A minibinder for N-acetylmuramoyl-L-alanine amidase

The binder covers a patch of N-acetylmuramoyl-L-alanine amidase formed by a short helix and the loops around it. Alanine and glycine leave part of this surface low and its backbone accessible, a tryptophan offers a broad face for packing, and charged side chains lie to either side.

Target sequence: MARFSGATWKPISVNHTKNGQESVRGVVIHIMDGTLAGTDSWFRNSKAQASSHFGTGKSGQLYQWVDTKDRAWAQANGNSDWLSVENEGRGGDSLTNAQLDRCADVLRWAHEVYDVPLKVASGPGDRGLGWHAMGGSSWGSHPSCPGSKIIAQLPEIVRRAGGKPSGGSSGGGGVARYKVTINGLEYGYGAEGSHVTAVGKALVSKGFGKHYQSGPGPNWSDADTKNYQDFQASLGYSGSDADGVPGESSLKKLLGKLPSASKPKPAPVSHEPFPGTAYFRKNPKSSLVTRMGKRLVAEGCSAYSSGPGPQWTEADRKSYRKWQLKLGYRGSDADGYPGKSSWDRLKVPKA

Starting binder sequence: QDYEKEFLKRIKDLKEMIEIQKKFAKKEGDEEYLEELEEKEKEAKDIEKEFKKASEKTKKKYKNVAKQMKSIQHTGYMSRIRKRLDLLQSVLDS

This is the structural model for those sequences.
């Protein structure tokens, strides 16, 4: 019997198997694709036939729904030998700093209680920190859970749990390449936007620009990480706390305040609604296909030889697949046929 | 005939799930989730209406996706809603 004292105990009466946990190889990371409160309600509904041991909220809430002696219903054939953590967020998101800390708290506790090694697991037969998609068809065929951005964060979860420094950070000779979300905006390798440029300009302004070759830009590169690392060192941070990936405290000191993502407004629909999953499987010919293709080109996701046109072809499917991969979808979830979530994020303009 | 009953059960369960999640989105003031859930609710109602009007040949095509419908049980609730609606819609579109 084990309950983690760092979690809010929120026992469920359904959707678990009492005394059904046979062993604990490790901890599996999932994405809720939903809210913490909505997921809590869902796991209490017997129709769900699904559950998790733990769940994190974006602000750092940690719930425990299932005692770790009991089997949660989270990853099919992996249920009886892995613990589970669901994380609040949309598909394709990265975890917040608070969520990374809560996942690390669970992993550290599992290490202390079950001797789970503090490492990223290499597969479902290994031990350590795993992810839902790792188990393939044996775990129910969920290739987009938790998504590539969260998978790239697993080494940081291990580092925070008290394991090795994050892969390739200050101690390993490499440059940290994970991202964090601070106040709704992403920072770290591969982050994009004007907020990234603002960080780089602030670094240069304060004398921490020596690793830029052509100056700061809107795409977070290794140069941004190295320059940020110099800034962190100037504040007295060292080791894993100066790995070049921002924390809230250092970011606020650099910029004077934390930049925020704009809240979505209840907006008029300024882009084309998703026409349905079957629409594109019928090989449509329309101006919508052209407008979609132009957005794919603008996002750097082109597989067109003569540019996008109105007829859905293999070039459109390949181009859309690049977009899905860019968003973190994998396997059957990145088959080149649009879904609602990826469509809405593409922001296809109306005619 | 068993496929028709199963289809209608799946769409009914999805509508119930959507309604529950809308209550939480409203309480949290999450207008983005609420808007998506309202869109999914409309999709579910439209799918049900079109299915009830569909030919018996079309209704029997549910057998082609029935196994996939079962395999979606472990995803998050929005992912489950999206994927299950997409599969149910595909019965009407094929």

The binder's first helix lies against target A37, G38, W42 and K47. Its second helix reaches target T35 and R90, and its fourth sets Y77 among target G34, G38, T39 and W42. All structures and binding outcomes here come from computation, not measurement. Each trial ranks a variant against the template, meaning the best design up to that point.

Trial 1 is F24->N/Y77->F. Provided both replacements are present, the binder's hold on the target is predicted to loosen. In the template, binder F24 rests on target A37, G38 and S41, while binder Y77 hydrogen-bonds to target T35. The pair removes a nonpolar ring and a hydroxyl, and either loss could matter, but the variant cannot be placed reliably enough to tell. The starting design remains the template.

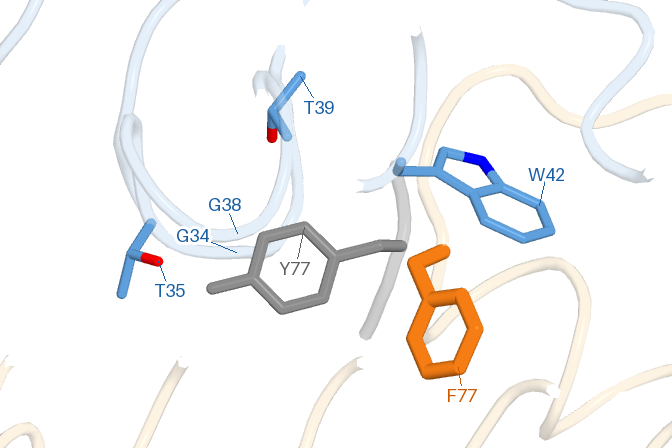
Y77->F near target T35, G38 and W42, with the old side chain gray, the new one orange and target residues blue. In every panel, a dashed line is a polar contact in that particular model; the description keeps to bonds found in a majority of the models.

Trial 2 changes the same positions. In silico, F24->W/Y77->S should lower affinity greatly. No dependable complex emerges, so the explanation is an inference: tryptophan may crowd the target helix, while serine is too short to cover the surface that binder Y77 occupies. Neither replacement is kept.

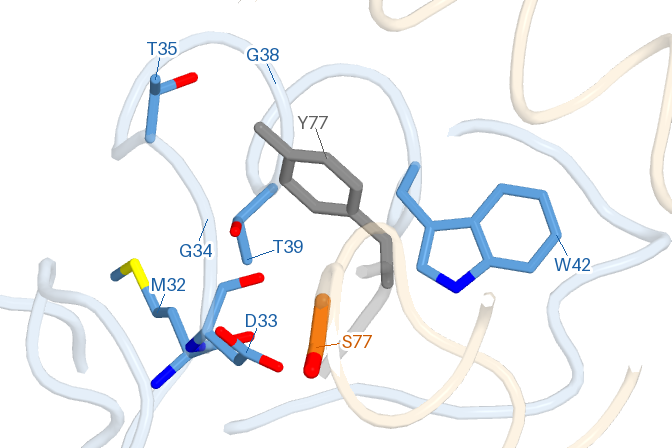
Y77->S, overlaid on the earlier pose, beside target G34, T35, G38 and W42.

In trial 3, predicted affinity following M17->L/F24->V turns out much higher. Both positions lie in the binder's first helix. Leucine keeps methionine's packing against target W42, whereas valine retains only A37 of phenylalanine's target partners. The binder shifts, and its T75 gains a backbone hydrogen bond to target W42. Compact nonpolar side chains may let the helix seat better, although their separate contributions are unknown. This variant becomes the template.

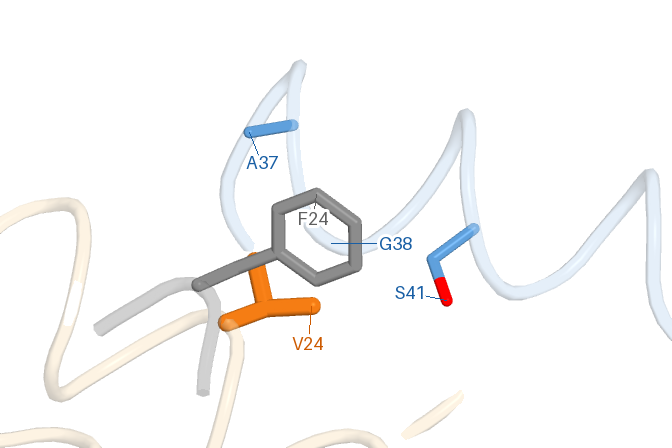
F24->V beside target A37, G38 and S41.

Trial 4 is Q21->Y, also in the first helix. With it present, the modelled hold loosens sharply. Glutamine lies against target G38 and hydrogen-bonds to its backbone. Tyrosine instead meets target W42, and the displaced binder loses the contact between its V24 and target A37. A slender hydrogen-bond donor seems to suit the exposed glycine better than a ring, and Q21 stays.

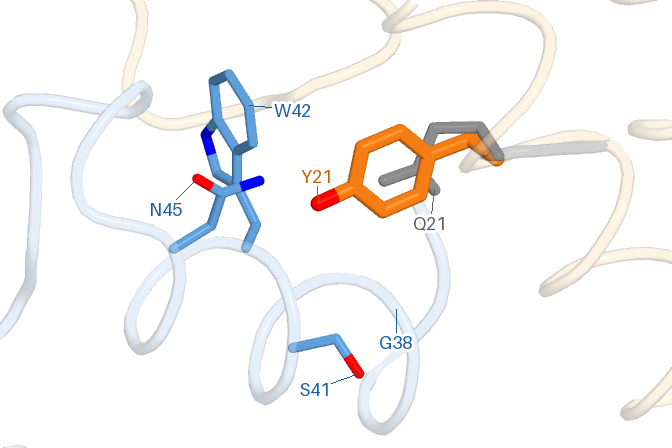
Q21->Y near target G38, S41, W42 and N45, with the old binder overlaid on the new pose.

In trial 5, Y77->H should, in silico, lower affinity substantially. The template's tyrosine spans target G34, G38, T39 and W42 while bonding to T35. Histidine is shorter and more polar, so it may fill that space poorly, though the variant has no trustworthy placement to confirm this. The template is unchanged.

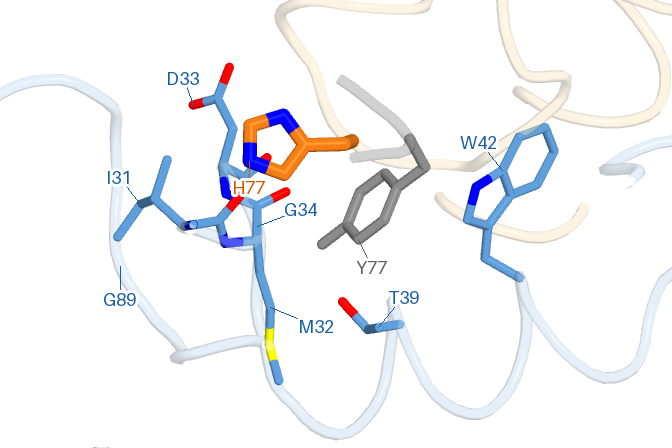
Y77->H, overlaid on the earlier pose, near target M32, G34, T39 and W42.

In trial 6, computed affinity following D30->N/G76->Y turns out far lower. Both are binder loop residues: D30 only grazes target T35, and G76 lies at the fringe of target M32 and W42. These slight contacts do not explain the loss, and the variant's position is uncertain. The loop may need glycine's small size or flexibility, but the lost charge could also contribute. The pair is dropped.

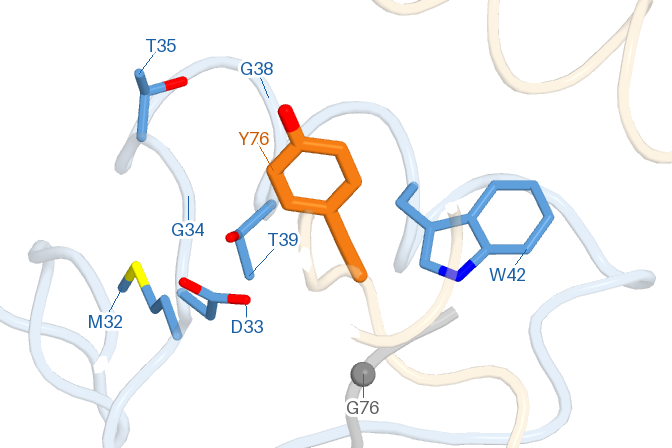
G76->Y near target M32, D33, G34 and W42.

Trial 7 is Q21->K. Provided lysine is present, the binder's hold is expected to loosen greatly, and no reliable bound arrangement appears. Lysine can donate hydrogen bonds, but its longer, charged side chain is probably a poor substitute for a neutral amide against target G38. The template keeps glutamine.

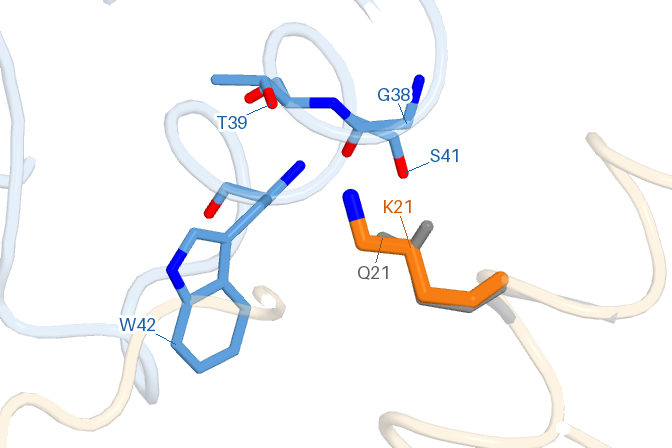
Q21->K, overlaid on the earlier pose, beside target G38, S41 and W42.

In trial 8, modelling indicates that Y33->L/Y77->F should lower affinity markedly. Binder Y33, in the second helix, covers target G34, T35 and R90, whereas leucine scarcely reaches the latter two. Binder F77 still meets target G34, G38 and W42 but lacks the hydrogen bonds to T35. Weakening both contacts around that threonine may explain the result. The template stands.

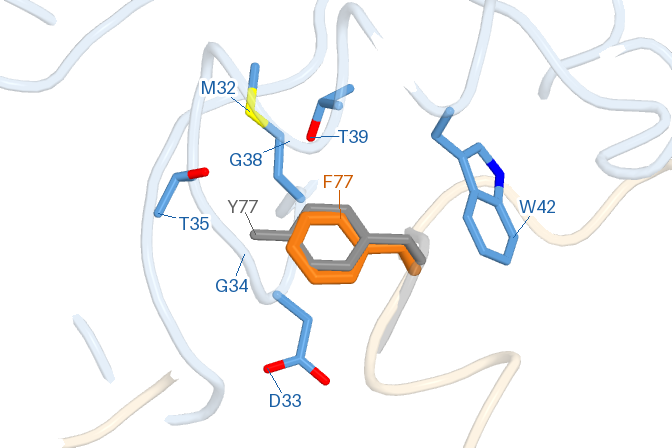
Y77->F near target G34, T35, G38 and W42, with the old binder overlaid on the new pose.

In trial 9, predicted affinity following Y33->Q turns out much lower. Glutamine still touches target R90 but leaves G34 and T35. The binder moves, its Y77 loses a hydrogen bond to target T35, and a new salt bridge from its E32 to target R90 apparently fails to compensate. This single replacement suggests that the broad ring of Y33 matters, and tyrosine is retained.

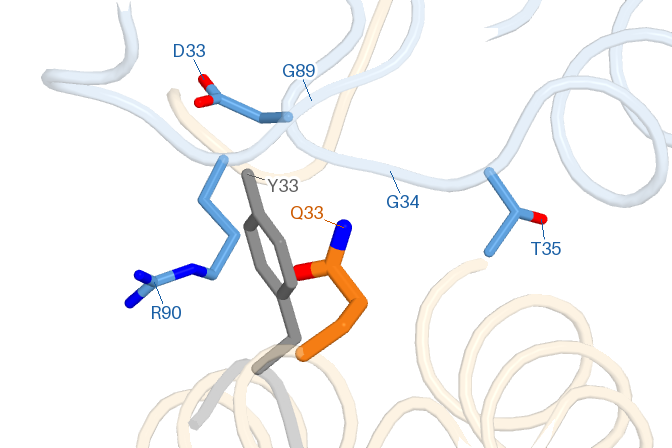
Y33->Q near target G34, T35 and R90, with the old binder overlaid on the new pose.

Trial 10 is K40->F/Y77->F. With both present, the binder's hold is predicted to tighten. Binder position 40, in the second helix, makes no persistent target contact with either side chain. In the shifted complex, binder F77 keeps only target W42, and binder Y33 loses target G34 and R90, so the contacts do not account for the gain. F40 might act through packing within the binder, but no variant tests it alone. Both replacements enter the template.

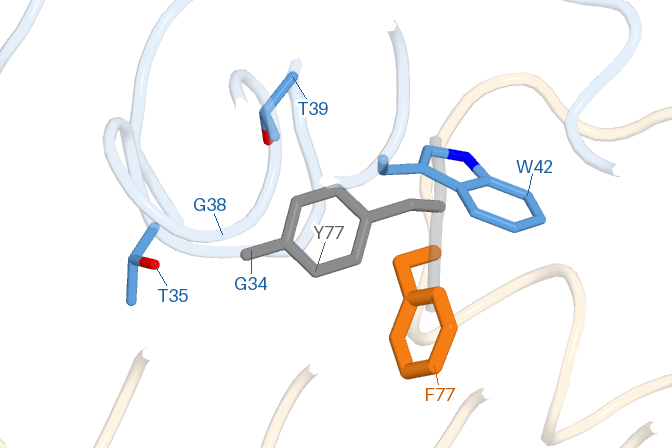
Y77->F beside target G34, T35, G38, T39 and W42.

In trial 11, Q21->E/R80->G should, in silico, lower affinity steeply. Binder R80, in the fourth helix, lies on target W42 and hydrogen-bonds to the backbone of target A48, and glycine removes that side chain. Glutamate at binder position 21 keeps glutamine's shape but, when charged, cannot donate a hydrogen bond to target G38. Without a credible model of the complex, this trial alone cannot separate the effects. The template is retained.

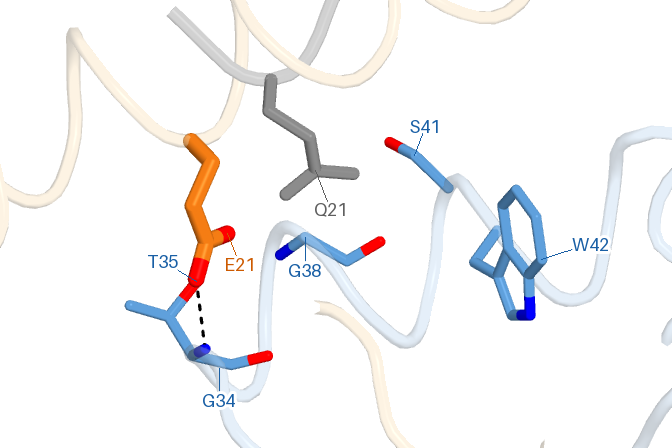
Q21->E near target G38, S41 and W42.

In trial 12, computed affinity following F77->Y/R82->K turns out essentially unchanged. Tyrosine restores the hydrogen bonds to target T35 and the wider packing around it, while neither residue at binder position 82, also in the fourth helix, engages the target steadily. The hydroxyl therefore seems to offer little net benefit in this setting, perhaps because burying it costs bonds to water. The template keeps F77 and R82.

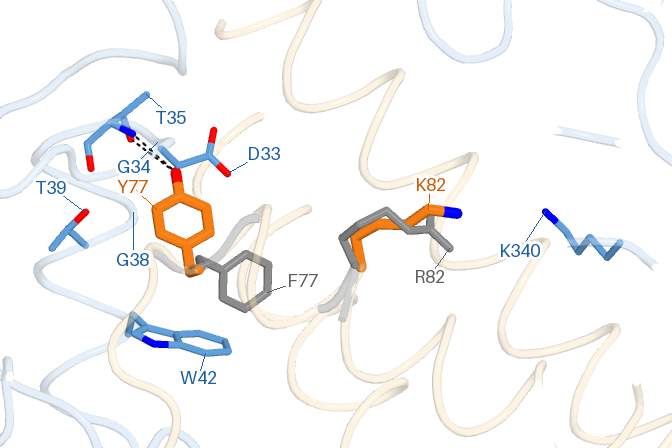
F77->Y/R82->K with target D33, T35, G38 and W42, the old binder overlaid on the new pose.

Trial 13 is R80->G alone. Provided it is present, the modelled hold tightens. Glycine gives up the bond to target A48 and only brushes target W42, but the binder repositions, bringing its D13 and E16 against target K47 and its L17 against target N45. Removing a long side chain may allow a better overall fit. The result also points to Q21->E as the damaging replacement in trial 11. G80 joins the template.

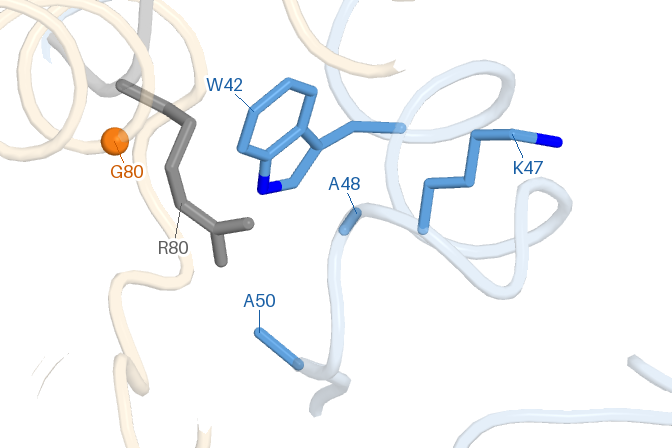
R80->G beside target W42, K47, A48 and A50.

In trial 14, calculation suggests that I20->Y should lower affinity greatly. Isoleucine, in the binder's first helix, only skims target S41 and N45. Tyrosine packs against target S41, but the binder shifts and its loop residue Q73 loses hydrogen bonds to the backbone of target A74 and Q75. Added bulk in one place appears to cost contacts in another, and I20 stays.

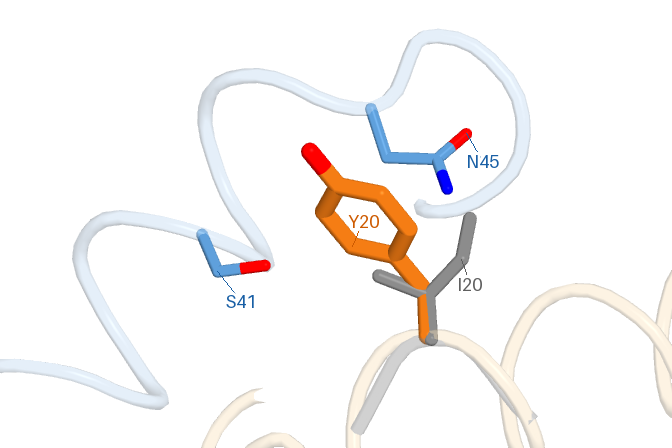
I20->Y near target S41 and N45, with the old binder overlaid on the new pose.

In trial 15, predicted affinity following T75->F/F77->S turns out far lower. Binder loop residue T75 sits among target F43, S51, A74 and E86, hydrogen-bonding to the glutamate. Phenylalanine reaches target H132 and H142 but cannot make that bond. Meanwhile, binder S77 touches target D33 and abandons the patch from G34 to W42. Either loss could be responsible, and neither replacement is kept.

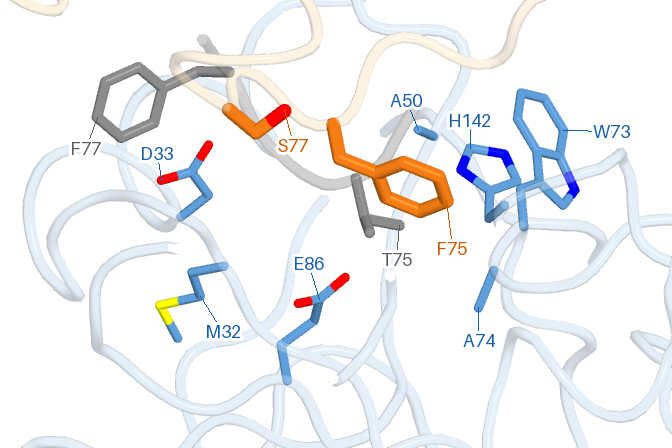
T75->F/F77->S near target D33, A74, E86 and H142.

The highest-ranked design is that of trial 13. It carries M17->L/F24->V/K40->F/Y77->F/R80->G and is predicted to bind far better than the start, with a confidently modelled interface.

Final binder sequence: QDYEKEFLKRIKDLKELIEIQKKVAKKEGDEEYLEELEEFEKEAKDIEKEFKKASEKTKKKYKNVAKQMKSIQHTGFMSGIRKRLDLLQSVLDS

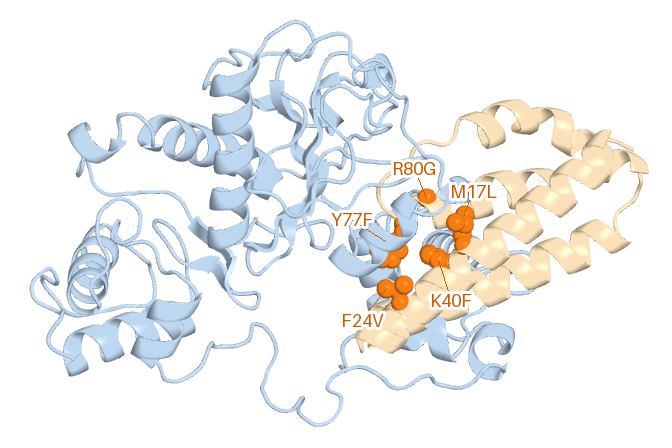
The whole final complex, with the target pale blue, the binder pale orange and side chains that differ from the start as orange spheres.

The predictions favor a binder that surrounds target W42 and fits closely over the neighboring glycines. On the binder, this calls for phenylalanine or tyrosine at 77, glutamine at 21 to bond with the backbone of target G38, and tyrosine at 33 to cover target G34, T35 and R90. The compact nonpolar L17 and V24 are favored as a pair, as is F40 together with F77, and glycine is preferred to arginine at 80. Polar contacts complete the modelled interface: binder Q73 bonds to the backbone of target A74 through A76, binder T75 bonds to target E86, and binder E16 and E36 pair with target K47 and R90, respectively.

The predictions disfavor a charge or a ring at binder position 21, tyrosine at 20, and smaller side chains at 33. Histidine at 77 also fares poorly, as do the combinations containing serine at 77 or an aromatic residue at 75 or 76. On this surface, they favor side chains that let the whole binder settle, even at the price of a local contact.